# Mutating a minibinder against a putative pre-16S rRNA nuclease

The target is a putative pre-16S rRNA nuclease from Alphaproteobacteria.

Target sequence: MPICKPEDLVELRGTGARILGLDLGSKTIGMAVSDASFIVATAVGTIRRRKFTIDVEELRYVVQDRNIGAFILGLPLNMDGTEGPRVQSTRDFATNLLGKIDLPLTFWDERMSTQAVERAMLEEDMTRKRRADRIDTLAATYILQAALDALPRS

Starting binder sequence: SREEMIRELERLIERAGKRGGRFARAFAEALRDELRSGRNPDLEEFLFDYKLASRYFDRSSKKSLEELERIIKKYQ

Folding the sequences together gives this model.
Amino acid sequence: MPICKPEDLVELRGTGARILGLDLGSKTIGMAVSDASFIVATAVGTIRRRKFTIDVEELRYVVQDRNIGAFILGLPLNMDGTEGPRVQSTRDFATNLLGKIDLPLTFWDERMSTQAVERAMLEEDMTRKRRADRIDTLAATYILQAALDALPRS
Amino acid sequence: SREEMIRELERLIERAGKRGGRFARAFAEALRDELRSGRNPDLEEFLFDYKLASRYFDRSSKKSLEELERIIKKYQ
């Protein structure tokens, strides 16, 4: 099942499989992982992007190590809901990823997540440099958590 | 020690399950699983992620979340 809707992921709940949330930046891929009951998202780390073939092997390691059964990939829509060039590159990445690691993948609208993450970082009194270092991982965590919250309850 | 922290997390998981603290339980389970796998999770980042989720998604059992925070801070 290649590209799917978020609700299609409910069938994986309780199987032991976890969901990997991805935030695709120009230089990084932020990663977060769900628990097996799809209740919480926690940070995994960041891949520094190089060639896709190198990056996908880092993702494959995470998939195997964390028993990932699905991907949620942030979709960087413009604030008015239209698609810019980052959306097409995100869709291209998803196609390439599924060609190498064939798991269900759904997209998640990330328009609200960046502001919420920045607000949380300011409320925790983080320095500007520390905020920059954490933004990709926190964005992935927020995207995944929002998606988990939207899943139908058991 | 790692084993001591795992035991405290397991006690919290049991108590949270009885009190309806699904979110605190799930975070405690996630942290325990990281420790059992031999990974060394960044406890400050884990605590920040937990605070972010509980603040912006408004889903905390306050007692269970405070107990999780106490355990994390004890072993930092």

All structures and binding effects described here are predicted by computation, and none has been measured.

## 1. F57→N

Mutating binder F57→N leaves the ranking about where it was. The phenylalanine, in the loop after helix 3, lies against target Y142, Q145, A146 and D149. Asparagine trades that packing for a hydrogen bond to D149, while binder Y56 loses its packing against target A120 and its hydrogen bond to target E123. The new bond may offset these losses. The starting design remains the parent sequence.

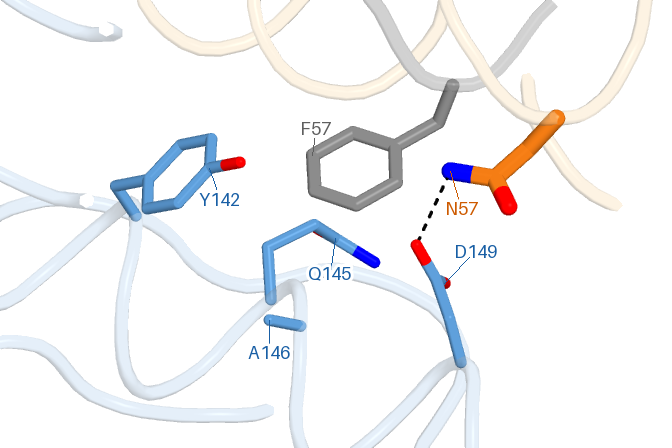
Binder F57→N, with the old side chain in gray, the new one in orange, and target Y142, Q145, A146 and D149 in blue. Throughout, dashed lines are the polar contacts of just the one model drawn; the text counts only contacts that most of the models share.

## 2. F23→Y, F27→V, F48→L

Together, F23→Y, F27→V and F48→L have a neutral predicted effect. On binder helix 2, Y23 and V27 both keep contact with target V40, though the shorter valine no longer reaches target T42. On helix 3, F48 rests against target A120, M121, E124, M126 and L138, whereas leucine makes only glancing contact. Binder D49 picks up target L138. The rings at 27 and 48 seem dispensable here, but the mutations are not kept.

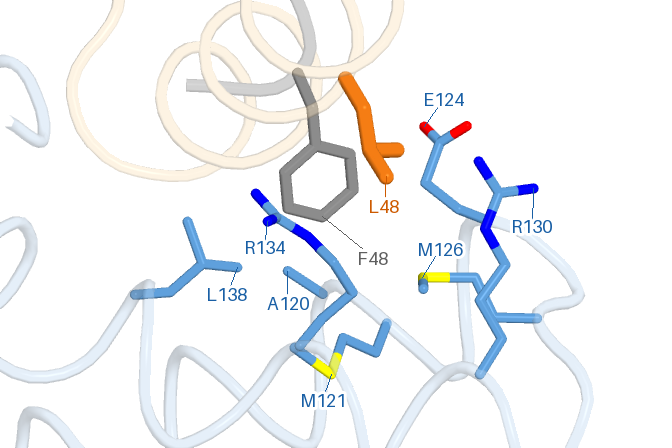
Binder F48→L among target A120, M121, E124, M126 and L138.

## 3. A30→Q

The single mutation A30→Q is expected to enhance affinity. Alanine at this helix 2 position only grazes target T42. Glutamine reaches far enough to hydrogen bond with target R18 and T42 and with the backbone of V33 and S34, while lying against D35 and T42. Its amide can both donate and accept hydrogen bonds, which probably suits this cluster of polar groups. Q30 joins the parent sequence.

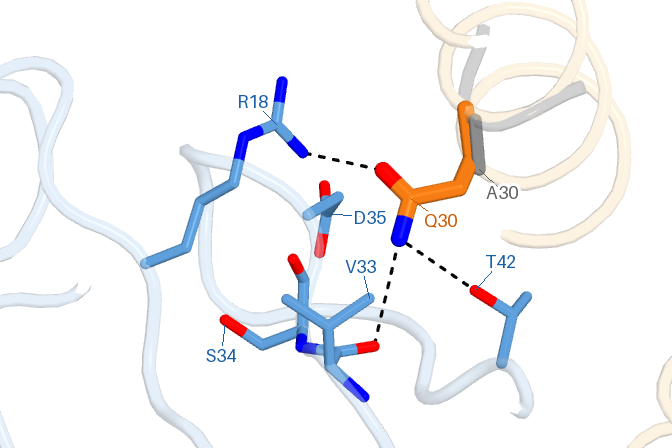
Binder A30→Q beside target R18, V33, S34, D35 and T42.

## 4. Q30→E, D33→E, E45→T

With Q30→E, D33→E and E45→T, the binder scores about level with the parent sequence, which stays in place. E30 loses the glutamine's hydrogen bonds but forms a salt bridge with target R18, just as binder position 33 gives up its own. On helix 3, T45 loses the packing against target A43 and R134. One reading is that a charge pair from position 30 can stand in for the amide's network.

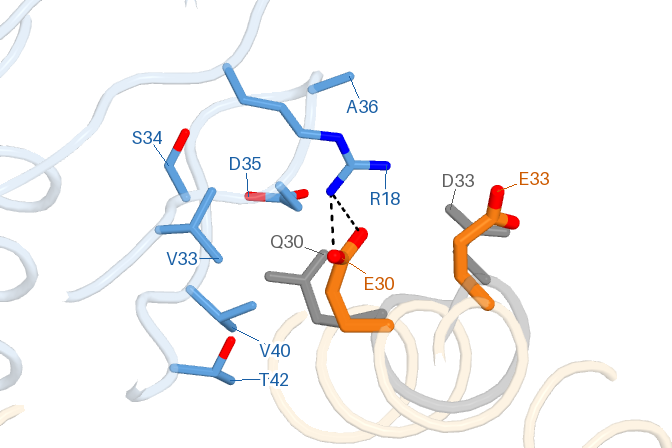
Binder Q30→E and D33→E near target R18, D35 and T42.

## 5. F23→H

No real change in affinity is predicted for F23→H, and it is not adopted. Histidine sits against target I39 and V40 just as phenylalanine does, so this hydrophobic target loop appears to accept a smaller, more polar ring.

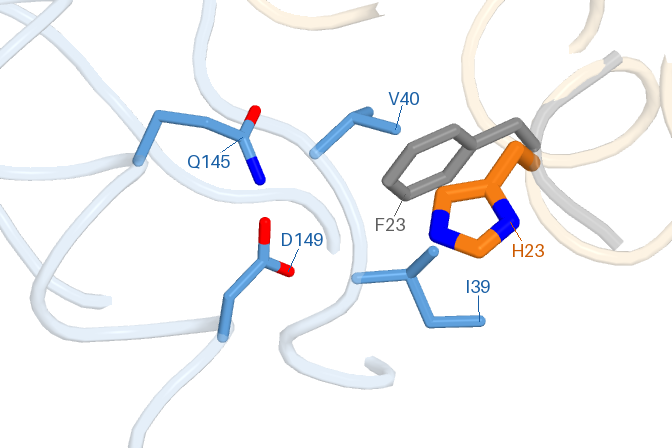
Binder F23→H with target I39, V40, Q145 and D149.

## 6. A26→I, E45→W, F48→Q

The combination of A26→I, E45→W and F48→Q ranks far lower and is dropped. In the parent sequence, A26 nestles against target I39 and V40, E45 against target A43 and R134, and F48 against target E124 and L138. The mutant cannot be placed reliably on the target, so there are no new contacts to read. Crowding at 26 or 45 and lost hydrophobicity at 48 are all possible causes.

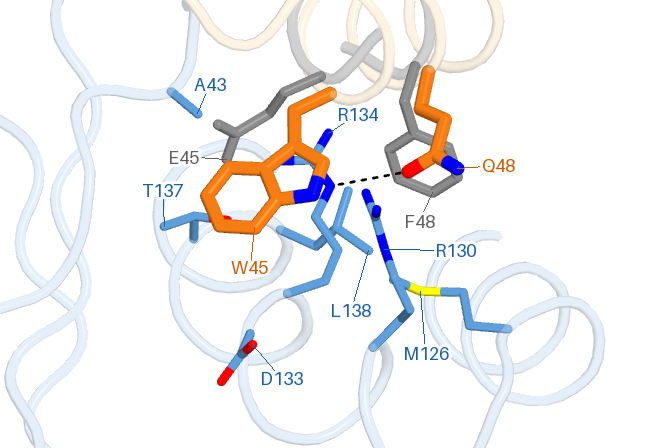
Binder F48→Q and E45→W with target A43, M126, R130, R134 and L138.

## 7. F46→L, F48→K, F57→H

For F46→L, F48→K and F57→H, the predicted effect is strongly negative, and the parent sequence stands. The original rings cover separate patches: F46 meets target T42, F48 meets target E124 and L138, and F57 meets the target helix around Y142. No trustworthy bound arrangement emerges for the mutant. Weakening several hydrophobic contacts at once may be more than the interface can absorb.

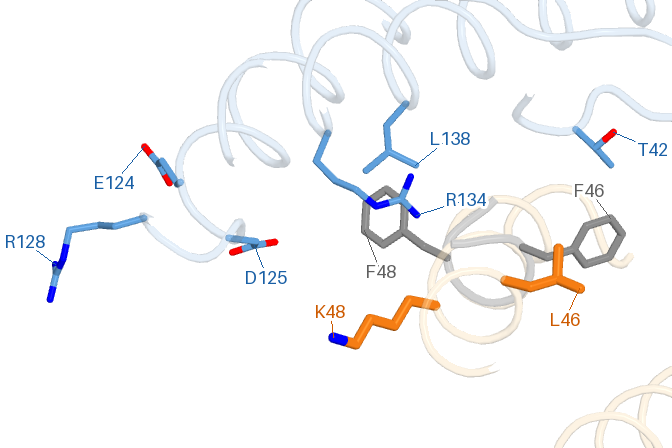
Binder F48→K and F46→L with target T42, E124, R128, R134 and L138.

## 8. Q30→A, F48→K, F57→Y

A binder carrying Q30→A, F48→K and F57→Y scores far below the parent sequence and is discarded. Its position on the target is again uncertain. Alanine cannot make the side-chain hydrogen bonds of Q30, and lysine at 48 could put a positive charge near target R134. Steps 6 to 8 all place a polar or charged residue at 48, which is suggestive, but none tests it alone.

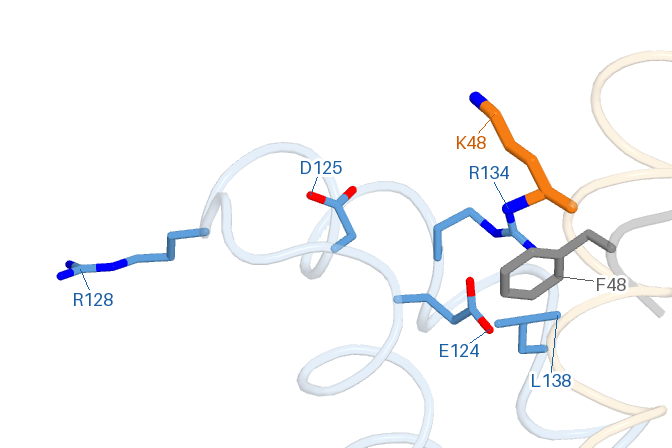
Binder F48→K alongside target E124, D125, R128, R134 and L138.

## 9. F23→Y, Q30→M, D49→R

Introducing F23→Y, Q30→M and D49→R is expected to reduce affinity, so none is kept. Methionine fills the space by target V33, S34, D35, V40 and T42 without making glutamine's hydrogen bonds. Binder R49 exchanges a bond to the backbone of target A43 for one to target T137, and binder Y23 adds one to target D149. These gains may be outweighed by lost polarity at 30, or by the charge reversal at 49 near target R134.

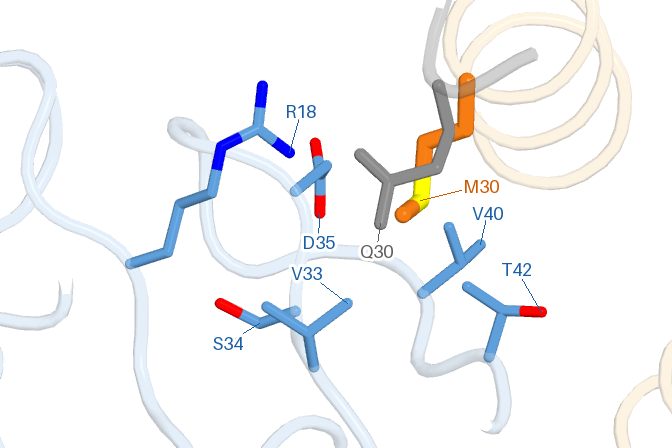
Binder Q30→M among target R18, V33, S34, D35, V40 and T42.

## 10. R22→V, E44→Y

The pair R22→V and E44→Y ranks about the same as the parent sequence and is set aside. Valine on helix 2 preserves the contact with target I39. Tyrosine on helix 3 replaces a salt bridge to target R130 with packing against target M126, and binder F23 gains contact with target Q145. This looks like an even exchange.

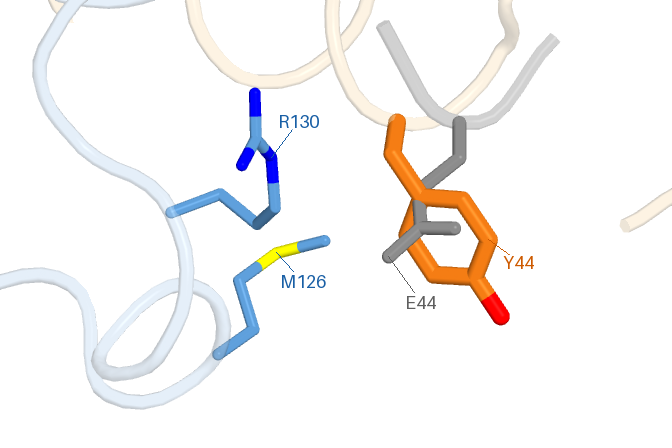
Binder E44→Y near target M126 and R130.

## 11. F27→Y, K51→R, Y56→L

The predicted effect of F27→Y, K51→R and Y56→L is positive. Y27 keeps its packing against target V40 and T42 and adds a hydrogen bond to the backbone of target A41. On helix 3, Y56 only skims the target, while leucine settles against target A116, A120 and Y142. Neither residue at 51 holds a stable contact.

Binder F46, F48 and D49 each lose some contact. The better fit at 56 and the bond from 27 plausibly outweigh that, though their shares cannot be separated. All three mutations enter the parent sequence.

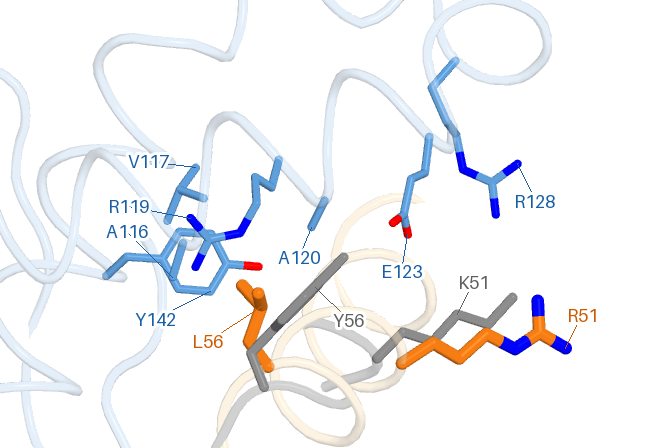
Binder Y56→L and K51→R with target A116, A120, E123, R128 and Y142.

## 12. R55→H, R59→Q

With R55→H and R59→Q, the design ranks far lower, and both arginines stay. R55 on helix 3 forms a salt bridge with target E124, and R59 in the following loop forms one with target D149. Histidine offers only a hydrogen bond to target E123, and glutamine finds no lasting partner. Removing positive charge opposite these acidic residues is the likely cost, despite some added packing from binder F46 and F57.

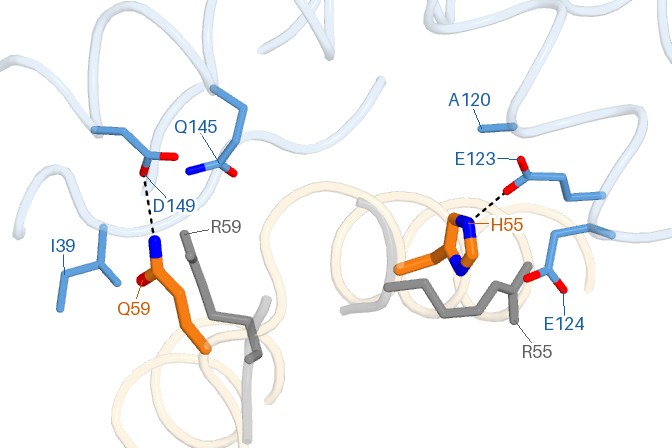
Binder R55→H and R59→Q with target E123, E124, Q145 and D149.

## 13. D33→E, F48→M, A53→S

Affinity is expected to stay about the same with D33→E, F48→M and A53→S, so the parent sequence is unchanged. Binder F48 is by now only loosely engaged, and methionine lies more closely against target E124 and M126. Binder D49 and L52 also gain packing. However, E33 loses the salt bridge to target R18, and position 53 remains marginal. The gains and the loss may cancel.

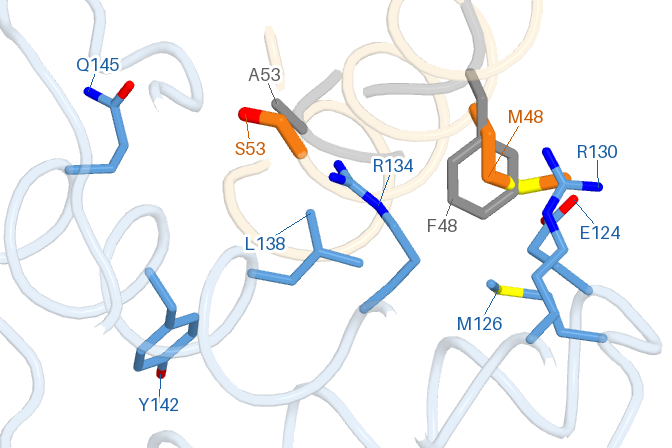
Binder F48→M and A53→S with target E124, M126, Y142 and Q145.

## 14. R22→P

On its own, R22→P scores far below the parent sequence and is rejected. Proline removes a possible repulsion from target R153, but it nearly loses contact with target I39, and binder Q30 loses its bond to the backbone of target S34. Since valine is tolerated here in step 10, losing arginine is an unlikely explanation. More probably proline, which lacks a backbone NH, disturbs helix 2.

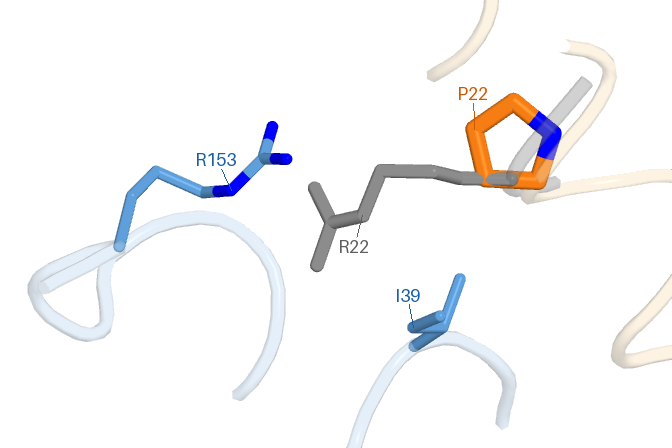
Binder R22→P beside target I39 and R153.

## 15. F23→H

Tried on the current parent sequence, F23→H again has a neutral predicted effect and is not taken up at this step. Histidine touches both target I39 and V40, where phenylalanine now meets only V40. Meanwhile binder Y27 loses its bond to the backbone of target A41, which may balance the added contact.

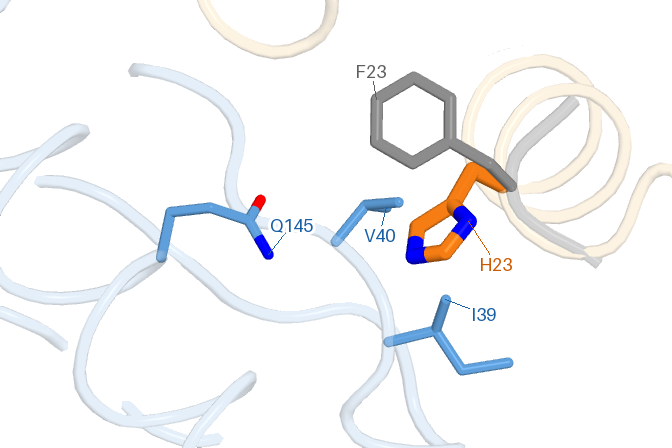
Binder F23→H next to target I39, V40 and Q145.

## 16. F48→W, L56→V, F57→H

The set F48→W, L56→V and F57→H ranks lower and is left behind. Tryptophan gains packing against target M126 and R130, but the shorter valine loses target A116 and A120, keeping only Y142. Histidine bonds to target D149 while giving up target Y142 and A146. A similar trade at 57 is neutral in step 1, so lost reach at 56 is a reasonable suspect, although bulk at 48 could also matter.

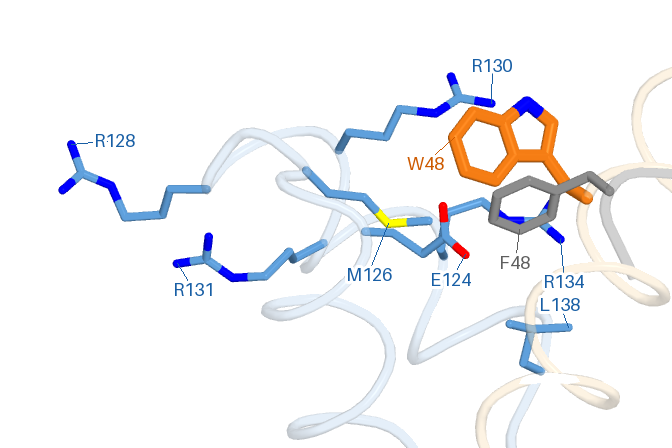
Binder F48→W among target E124, M126, R130, R134 and L138.

## 17. F23→H, F48→M, D58→E

Combining F23→H, F48→M and D58→E is expected to enhance affinity, and all three are carried forward. H23 spans target I39 and V40, M48 rests against target E124 and M126, and loop position 58 has no persistent contact before or after. Binder R22, F46 and L52 gain packing, while Y27 loses its bond to the target backbone.

F23→H is neutral alone, and F48→M makes the same contacts in the neutral step 13, so the contacts do not fully explain this gain.

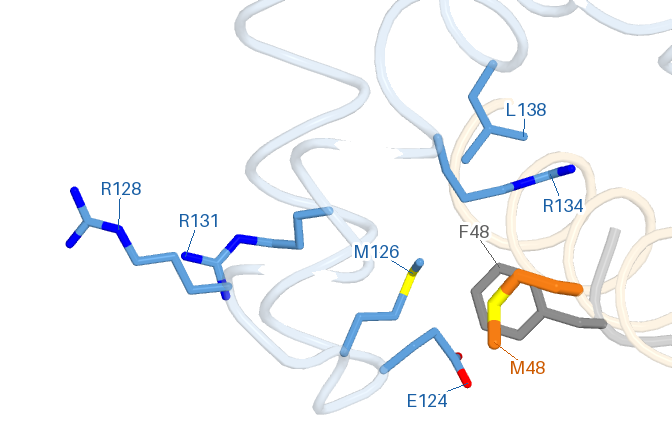
Binder F48→M with target E124, M126, R134 and L138.

## 18. E45→T, L52→V

The helix 3 mutations E45→T and L52→V score above the parent sequence and are kept. Threonine stays against target R134 without the salt bridge, and valine retains target M121 and L138 while releasing A120 and E124. Elsewhere, binder A26 gains target D35 and binder L56 gains target V117. Both mutated positions lose interactions, so their contacts do not explain the result. Perhaps smaller side chains let the helices seat more closely.

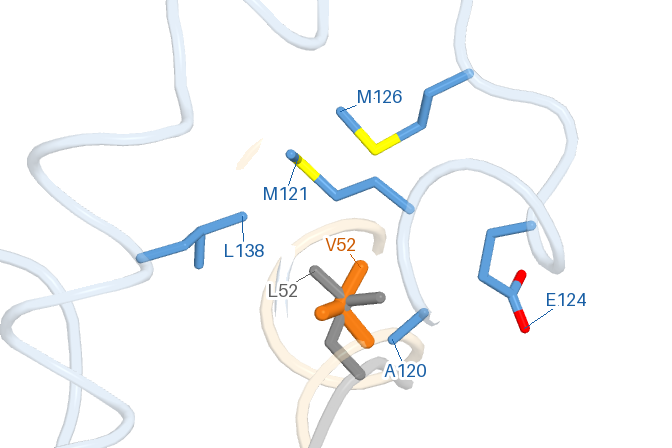
Binder L52→V among target A120, M121, E124, M126 and L138.

## The final design and what this target favors

The design from step 18 is the best overall. It ranks far higher than the start and has a confidently predicted interface. It carries F23→H, F27→Y, A30→Q, E45→T, F48→M, K51→R, L52→V, Y56→L and D58→E.

Final binder sequence: SREEMIRELERLIERAGKRGGRHARAYAEQLRDELRSGRNPDLETFLMDYRVASRLFERSSKKSLEELERIIKKYQ

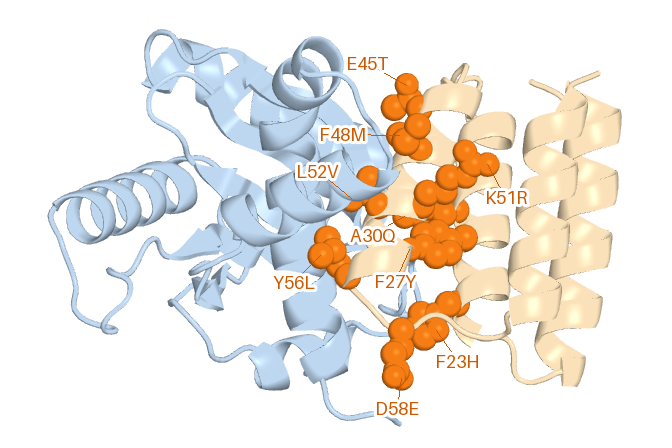
The whole final complex, with the target in pale blue, the binder in pale orange and the side chains that differ from the start as orange spheres.

On binder helix 2, the predictions favor a polar side chain at 30 long enough to reach target R18. Glutamine there is the only gain traced to a single mutation, and glutamate is tolerated in combination. Nearby, rings at 23 and 27 and a small residue at 26 cover the target's I39 and V40 loop, with some freedom of choice at 23 and 27.

On helix 3, they favor moderately sized hydrophobic residues: methionine at 48 against target M126, valine at 52 against target M121 and L138, and leucine at 56 against target A116, V117, A120 and Y142. Each arrives with other mutations, so these preferences are less certain. Binder F57 extends the packing, though asparagine is tolerated.

Complementary charges surround these patches. Binder D33, E34, E44 and D49 pair with target R18, R66, R130 and R134 respectively, and binder R55 pairs with target E123 and E124. The salt bridges from 33 and 44 appear replaceable.

The predictions argue most directly against proline at 22 and against removing the arginines at 55 and 59 together. They also disfavor combinations that put lysine or glutamine at 48, pair a nonpolar 30 with a positive 49, or shorten 56 to valine alongside tryptophan at 48 and histidine at 57.